# Fitting a nanobody to a strand-rich site on nitrite reductase

The target, a nitrite reductase sequence from Lampropedia cohaerens, poses a problem of mixed chemistry. The site is built largely of β-strands, where nonpolar side chains lie among polar backbone groups, with acidic and basic residues nearby. A binder must cover the greasy surface without leaving polar atoms buried and unpaired.

Target sequence: MHTVAPDPGTASAGWQPICPLAEIWLNTGVCALVQGRQIAIFHLPDGRLFAIDNYDPKSCANVLSRGILGDIAGEPVVASPIYKQHYQLRTGTCMEDEAITLRTYTVEVRDGVVWINV

Starting nanobody: QVQLQESGGGLVQAGGSLRLSCAASGRTFSIFFMGWFRKAPGKEREFVAAILINGGSTYYADSVKGRFAFSRDNAKNTVYLQMNSLKPEDTAVYYCVATEFRLGSSGGREFQPYWGQGTQVTVSS

Predicted starting complex, target first:
Amino acid sequence: MHTVAPDPGTASAGWQPICPLAEIWLNTGVCALVQGRQIAIFHLPDGRLFAIDNYDPKSCANVLSRGILGDIAGEPVVASPIYKQHYQLRTGTCMEDEAITLRTYTVEVRDGVVWINV
Amino acid sequence: QVQLQESGGGLVQAGGSLRLSCAASGRTFSIFFMGWFRKAPGKEREFVAAILINGGSTYYADSVKGRFAFSRDNAKNTVYLQMNSLKPEDTAVYYCVATEFRLGSSGGREFQPYWGQGTQVTVSS
């Protein structure tokens, strides 16, 4: 069996196909497990997609894909299902604690399939 | 876990045909989506073709539409990619990908892609 480890210089390389867009219902999130990372992907009511780390540092748990989507002052956010703090989906920044910033990921839809750049 | 094994690659003259196979083993009942990706030297990995397991919908990159066709053998947990009218620009390592759906421990909806090892396709002029 041939096993090829990723090249360290390109280990984060590239777009990963996740699922058809129809599998991520409007106003919900799902989690993708890619190369050992858990990534929450959100499909907003207006059709936009965002992706952030699924790990919530405040609760020390991988839960953000189950969070409640919302808007605060024009910024799309997700509220943690555990302690209700809000993460900005554009930046990953916790609104209640600016020292916390989650990684964000670029999301694309191609031919009805959701892709993330990891 | 899901494991994928590609086969069917090789050397072929331009205009020729090859049929790639991807056999899935392990937890195959949870696979929602299977596809093919390719990586040529000096290029990023690019999408080639995919199939939704439910409903059988297929998707193709513009560069392969009309030349490549998906098929599936459910009894063998195997998908095939028929590649016709091959061009030198189709030369690449072809990877099979399958995406598993599961309900996570907290009740969340989780998708996990799995990748095969790759099979080389070389198209000579």
């Amino acid at each position: 069996m041939h096993t090829v480890a990723p090249d360290p210089g390109t280990a984060s390389a590239g777009w990963q196909p996740i699922c058809p867009l129809a599998e991520i219902w409007l106003n919900t999130g799902v989690c993708a497990l890619v190369q050992g990372r858990q990534i929450a992907i959100f499909h907003l009511p207006d059709g936009r997609l965002f992706a952030i780390d699924n790990y919530d540092p405040k609760s020390c748990a991988n839960v953000l894909s189950r969070g409640i989507l919302g808007d605060i002052a024009g910024e799309p956010v997700v509220a943690s299902p555990i302690y209700k703090q809000h993460y900005q989906l554009r930046t990953g920044t916790c609104m209640e604690d600016e020292a916390i910033t989650l990684r964000t990921y670029t999301v694309e839809v191609r031919d009805g399939v959701v892709w993330i750049n990891v | 876990q899901v494991q994928l094994q590609e086969s069917g690659g090789g050397l072929v003259q331009a205009g020729g045909s090859l049929r790639l196979s991807c056999a899935a083993s392990g937890r195959t009942f949870s696979i929602f989506f299977m596809g093919w990706f390719r990586k040529a030297p000096g290029k990023e990995r690019e999408f080639v073709a995919a199939i939704l397991i439910n409903g059988g919908s297929t998707y193709y990159a513009d560069s392969v539409k009309g030349r490549f066709a998906f098929s599936r053998d459910n009894a063998k947990n195997t998908v095939y990619l028929q590649m016709n009218s091959l061009k030198p620009e189709d030369t690449a390592v072809y990877y099979c990908v399958a995406t598993e759906f599961r309900l996570g421990s907290s009740g969340g909806r989780e998708f996990q892609p799995y990748w095969g090892q790759g099979t080389q396709v070389t198209v000579s002029s």

Residues are numbered sequentially along each chain, not by an antibody scheme. Every structure and outcome here is a computed prediction, untested by experiment.

At the start, the binder's CDR3 runs along the target strand bearing C31 and L33, while CDR1, CDR2 and the framework cover target P17, P20, V113 and W115. Each round makes one edit to the baseline, the best design so far, and an edit is carried forward only if it improves on that design.

## 1. F32L in CDR1

The binder's F32 rests against target E23. Should it become leucine, recognition of the target is predicted to improve.

L32 only grazes E23, while binder R109 gains a contact with target W25. The smaller side chain may let neighboring loops settle more comfortably. F32L enters the baseline.

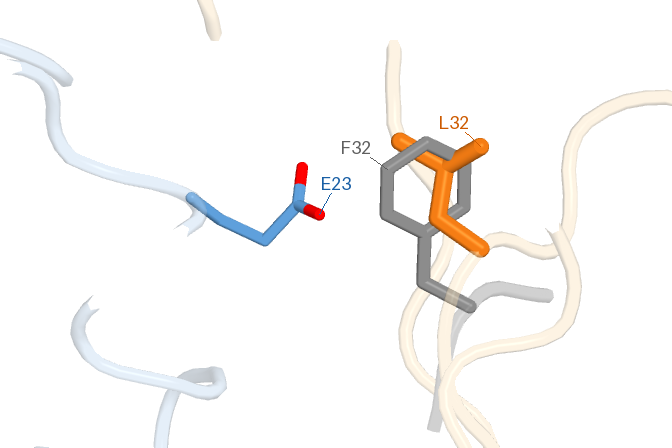
F32L beside target E23, with the old side chain gray, the new one orange and target residues blue. In every panel, a dashed line is a polar contact in that particular model; the text follows the consensus of the predictions, so the two can differ.

## 2. R102Y in CDR3

The binder's R102 only brushes target L33. Replacing it with tyrosine makes the modelled nanobody bind worse.

No reliable pose emerges, and so faint an original contact does not explain why. R102 stays.

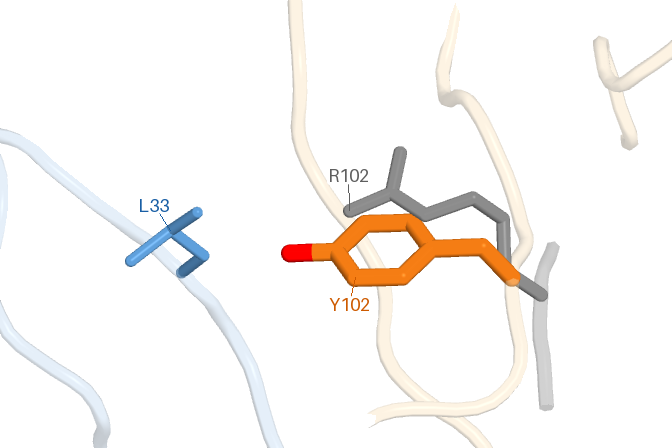
R102Y near target L33.

## 3. T99Y in CDR3

The binder's T99 hydrogen-bonds to the backbone of target I18. Consider tyrosine in its place, which is predicted to worsen binding greatly.

The complex can no longer be placed with confidence. Threonine holds its hydroxyl close to the main chain, whereas tyrosine carries it beyond a ring that probably cannot fit here. T99 is retained.

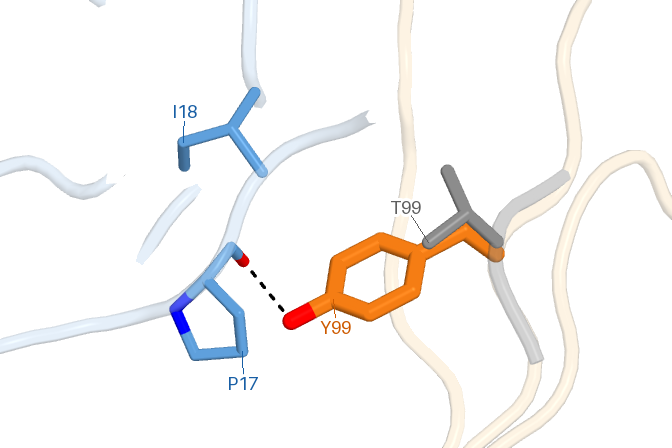
T99Y with target P17 and I18.

## 4. F111Y in CDR3

The binder's F111 nestles among target I18, C19, E23 and V30, and its backbone hydrogen-bonds with those of C31 and L33. F111Y, when placed in the baseline, shifts predicted binding favorably.

Y111 keeps all these contacts and adds a hydrogen bond to the E23 backbone. The pose moves, and binder R109 loses its own bond to that backbone and its contact with W25. Tyrosine likely suits a nonpolar pocket with a polar rim, since the ring fills it and the hydroxyl finds a partner. F111Y joins F32L.

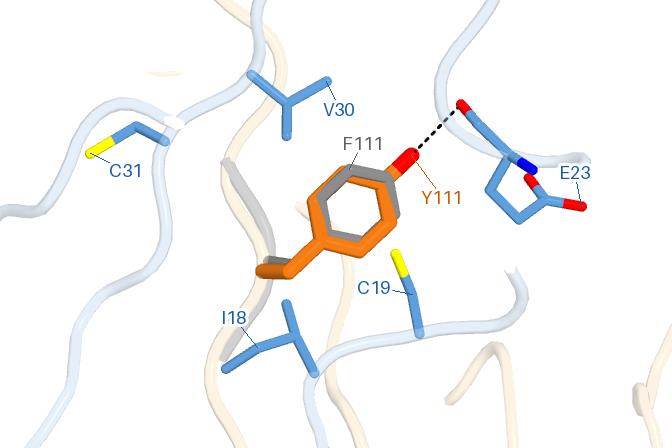
F111Y among target I18, C19, E23, V30 and C31.

## 5. Y111N in CDR3

The binder's Y111 now fills that pocket and bonds to target E23. With asparagine there, the interface is expected to become much weaker.

N111 retains only the backbone pairing with C31. In a shifted pose, binder F101 reaches target C19 and V30, and binder Y59 meets target D111. However, binder F33 leaves target P20, and binder F47 leaves target D111 and V113. A short polar group apparently cannot replace the ring, so Y111 remains.

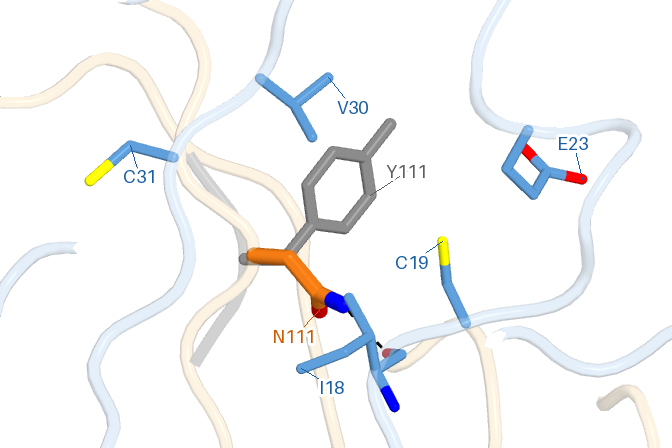
Y111N with target I18, C19, E23, V30 and C31.

## 6. F33V in CDR1

The binder's F33 lies against target P20 and V113. Should it shrink to valine, predicted recognition deteriorates sharply.

The variant has no dependable docking arrangement. Valine is also hydrophobic, but probably lacks the reach and flat face needed to cover both partners. The baseline keeps F33.

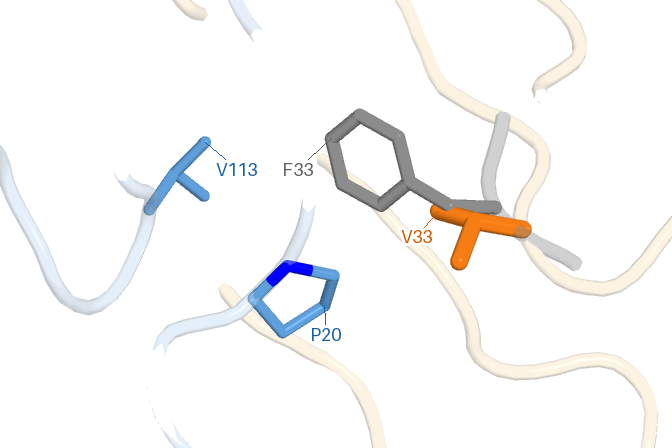
F33V beside target P20 and V113.

## 7. L52S in CDR2

The binder's L52 also touches target P20. Changing it to serine makes the binder bind far worse in the prediction.

S52 leaves P20 and only skims E23, and the hydrogen bond from binder W115 to target Q16 disappears. A small hydroxyl-bearing side chain is likely a poor cover for proline's hydrocarbon ring. L52 stays.

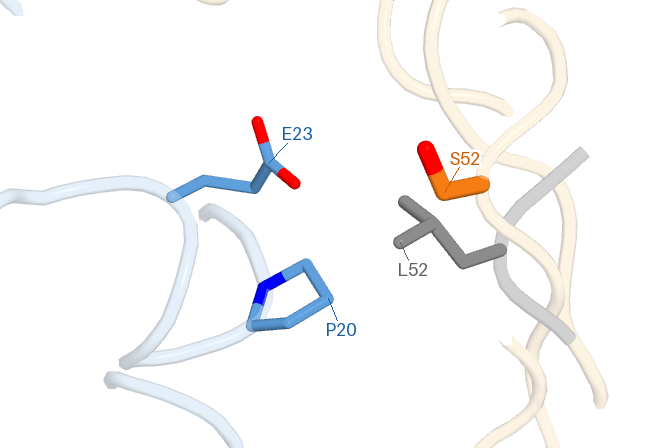
L52S near target P20 and E23.

## 8. P113Q in CDR3

The binder's P113 sits against target V34. Consider glutamine here, which worsens computed binding by a wide margin.

The pose becomes uncertain. Glutamine brings a polar amide to a nonpolar contact and removes proline's restraint on the backbone, and either change could matter. The edit is dropped.

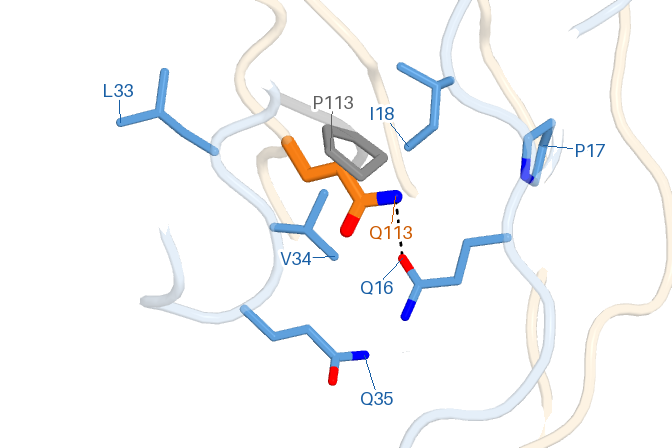
P113Q with target Q16, P17, I18, L33, V34 and Q35.

## 9. P113G in CDR3

Glycine is next to replace the binder proline that touches target V34. P113G, when placed in the baseline, shifts predicted binding very unfavorably.

Again no trustworthy pose results. Glycine adds no bulk, so crowding cannot account for both substitutions. Their shared loss of the compact, rigid ring is the likelier cause, and P113 remains.

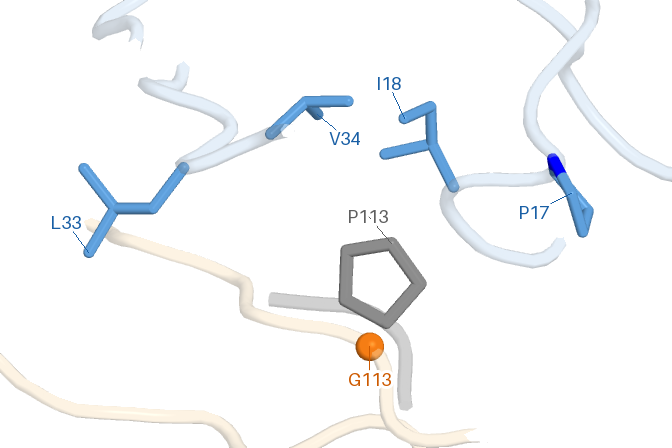
P113G with target P17, I18, L33 and V34.

## 10. L32F in CDR1

In the current baseline, binder L32 leans on target E23. Under L32F, which restores the starting residue, the modelled interface becomes weaker.

The pose shifts, F32 touches target C19, P20 and E23, and binder R109 regains its bond to the E23 backbone. These extra contacts do not explain the decline, but the result agrees with round 1: leucine is preferred with either aromatic residue at binder position 111. L32 stays.

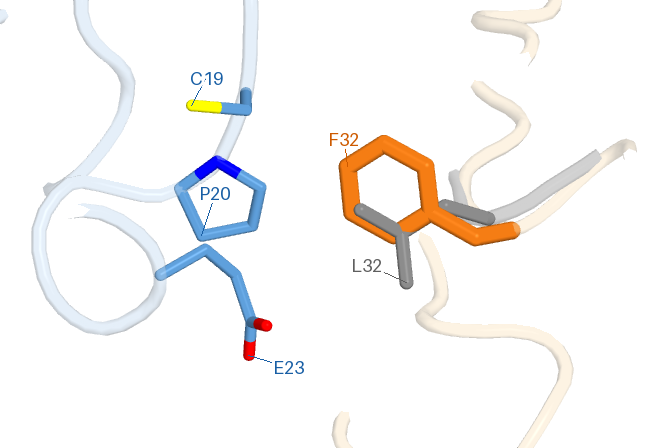
L32F beside target C19, P20 and E23.

## 11. Y111R in CDR3

The binder's Y111 contacts target I18, C19, E23 and V30 while pairing with the neighboring strand. Should arginine replace it, recognition is expected to deteriorate severely.

No convincing complex forms in the prediction. Although acidic E23 is close, arginine would put a flexible, charged chain among mostly nonpolar neighbors. Together with the asparagine result, this suggests a need for an aromatic ring. Y111 is kept.

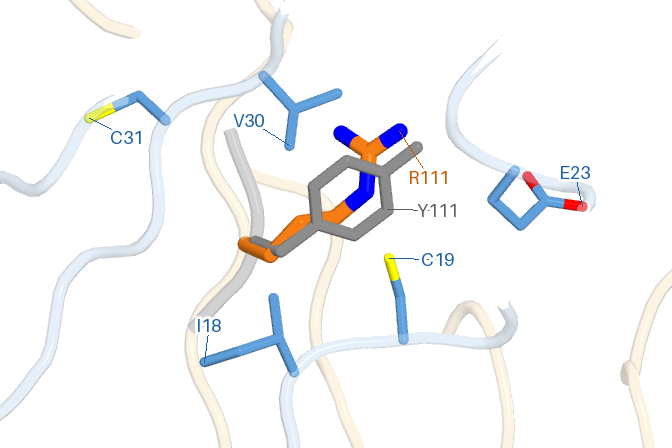
Y111R among target I18, C19, E23, V30 and C31.

## 12. G108Q in CDR3

The binder's G108 makes only glancing contact with target R66. Glutamine at this position makes the nanobody a better predicted binder.

Q108 lies against target C31 and R66 and hydrogen-bonds to N54 and S65, while binder R109 recovers its bond to the E23 backbone. Glutamine seems to fill unused space with an amide that can both donate and accept hydrogen bonds. G108Q joins F32L and F111Y in the baseline.

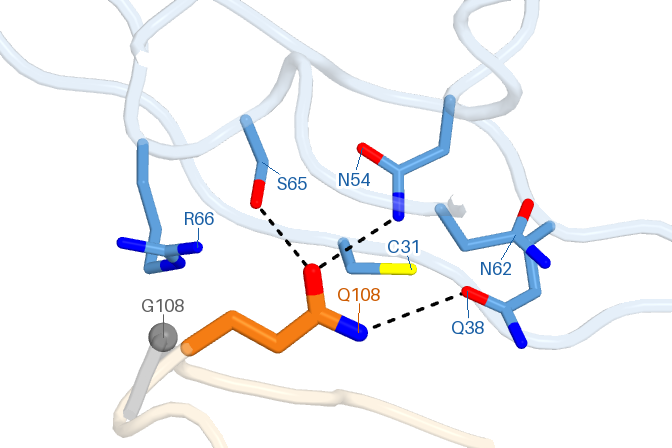
G108Q with target C31, Q38, N54, N62, S65 and R66.

## 13. T99A in CDR3

The binder's T99 still bonds to the target's I18 backbone. Consider alanine instead, which is predicted to make binding much worse.

The binder has no well-defined placement. Alanine should fit easily, so the loss of the hydroxyl, perhaps along with some packing, is the probable cause. T99 stays.

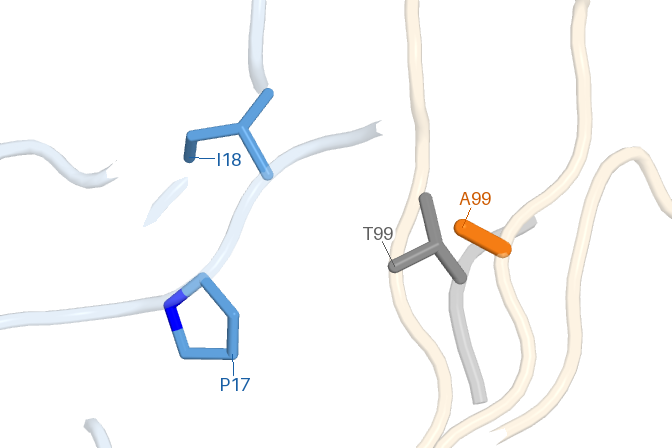
T99A beside target P17 and I18.

## 14. Y114L in CDR3

The binder's Y114 has no persistent contact with the target. Y114L, when placed in the baseline, moves computed binding strongly in the unfavorable direction.

L114 makes no lasting contact either, so the interface offers no explanation. The tyrosine may support the shape of CDR3 from within the nanobody, and it is retained.

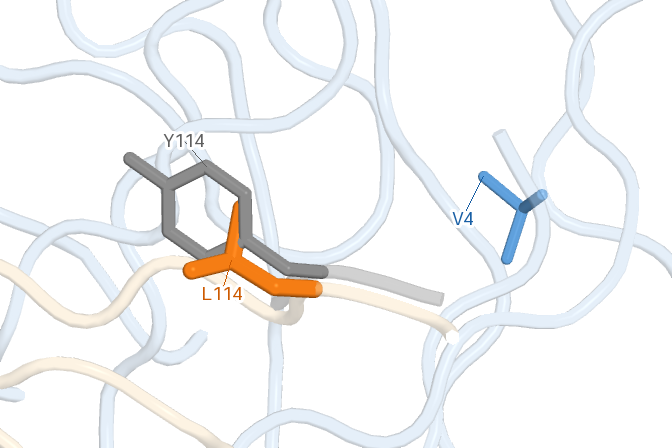
Y114L with target V4.

## 15. Q108R in CDR3

The binder's Q108 touches target C31 and R66 and bonds to N54 and S65. Under Q108R, the interface is predicted to weaken.

R108 still touches C31 and R66, but its hydrogen bonds go to target Q38 and the N62 backbone. Binder Y111 also picks up a bond to the E23 backbone. The longer side chain may overshoot the better partners, and it puts positive charge beside R66. Q108 remains.

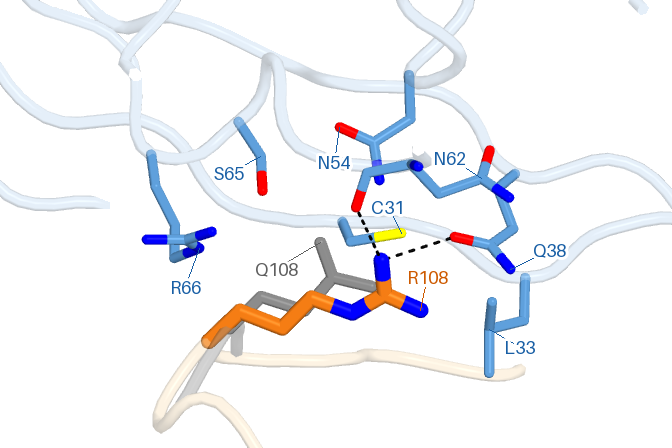
Q108R with target C31, Q38, N54, N62, S65 and R66.

## 16. T99S in CDR3

The binder's T99 offers a hydroxyl to the target's I18 backbone and also carries a methyl group. Should it become serine, modelled recognition deteriorates, though less than with tyrosine or alanine.

S99 keeps the hydrogen bond. The pose shifts, binder R109 forms a salt bridge with target E23, and binder D62 moves away from the like-charged target D111. Those changes look helpful yet do not rescue the edit, suggesting that threonine's methyl adds packing or orients the hydroxyl. T99 is kept.

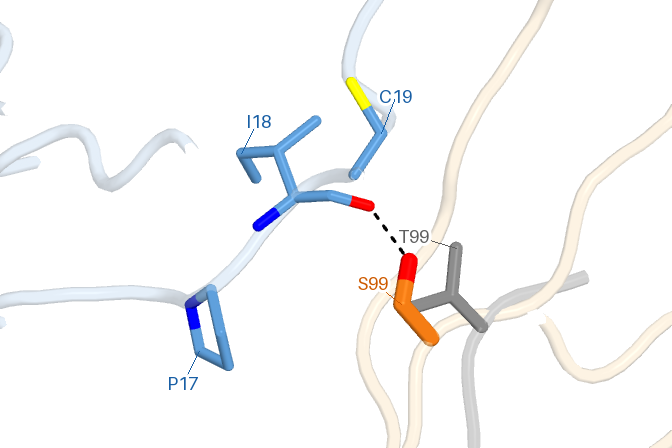
T99S with target P17, I18 and C19.

## 17. T99N in CDR3

Asparagine next replaces the binder threonine that bonds to target I18. This edit makes predicted binding far worse.

No pose can be assigned confidently. Asparagine can form hydrogen bonds, but its amide probably has the wrong reach and geometry for this backbone partner. The baseline is unchanged.

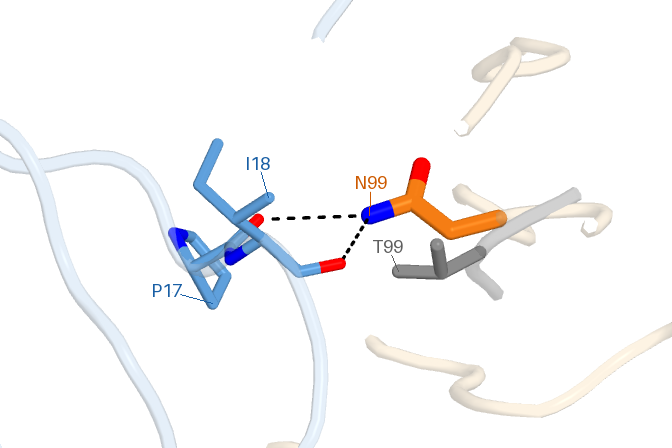
T99N beside target P17 and I18.

## 18. R109I in CDR3

The binder's R109 lies along target W25 and V30, bonds to the E23 backbone and pairs its main chain with C31. Consider isoleucine here, which is expected to worsen binding substantially.

The predicted complex becomes unreliable. Isoleucine is shorter and has no side-chain hydrogen-bond donor, so it likely cannot combine arginine's extended packing with a polar tip. R109 stays.

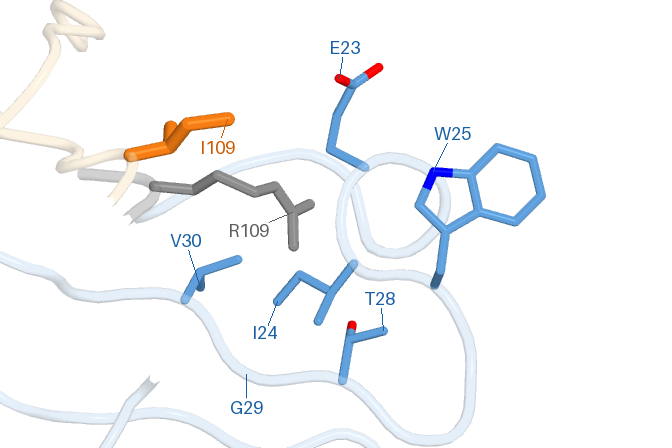
R109I with target E23, I24, W25, T28, G29 and V30.

## What this target wants from a binder

The best design is the baseline from round 12, carrying F32L, G108Q and F111Y. It is predicted to bind far better than the starting nanobody, with a confidently modelled interface.

Final nanobody: QVQLQESGGGLVQAGGSLRLSCAASGRTFSILFMGWFRKAPGKEREFVAAILINGGSTYYADSVKGRFAFSRDNAKNTVYLQMNSLKPEDTAVYYCVATEFRLGSSGQREYQPYWGQGTQVTVSS

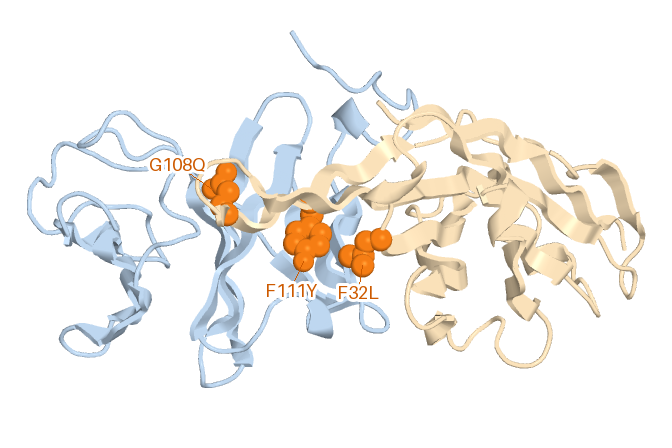
The final complex, with the target pale blue, the binder pale orange and the side chains that differ from the start as orange spheres.

The predictions favor a CDR3 that pairs its backbone with target C31 and L33 and sets an aromatic ring among I18, C19, E23 and V30. Tyrosine does best at that position, binder 111, probably because it also bonds to E23. Nearby, the binder benefits from glutamine at 108 for target N54 and S65, arginine at 109 for W25, V30 and the E23 backbone, and proline at 113 for V34. At binder 99, threonine suits the I18 backbone better than any alternative tried.

Around target P20, the predictions favor substantial nonpolar cover from binder F33 and L52, with leucine rather than phenylalanine at binder 32. The binder's framework residues F37, R45, F47 and W115 also meet the target, although no round tests them.

The predictions disfavor shrinking that cover, replacing the aromatic anchor with asparagine or arginine, loosening the proline, or putting positive charge beside target R66. They also caution against treating binder R102 and Y114 as free to change just because they make little or no contact with the target.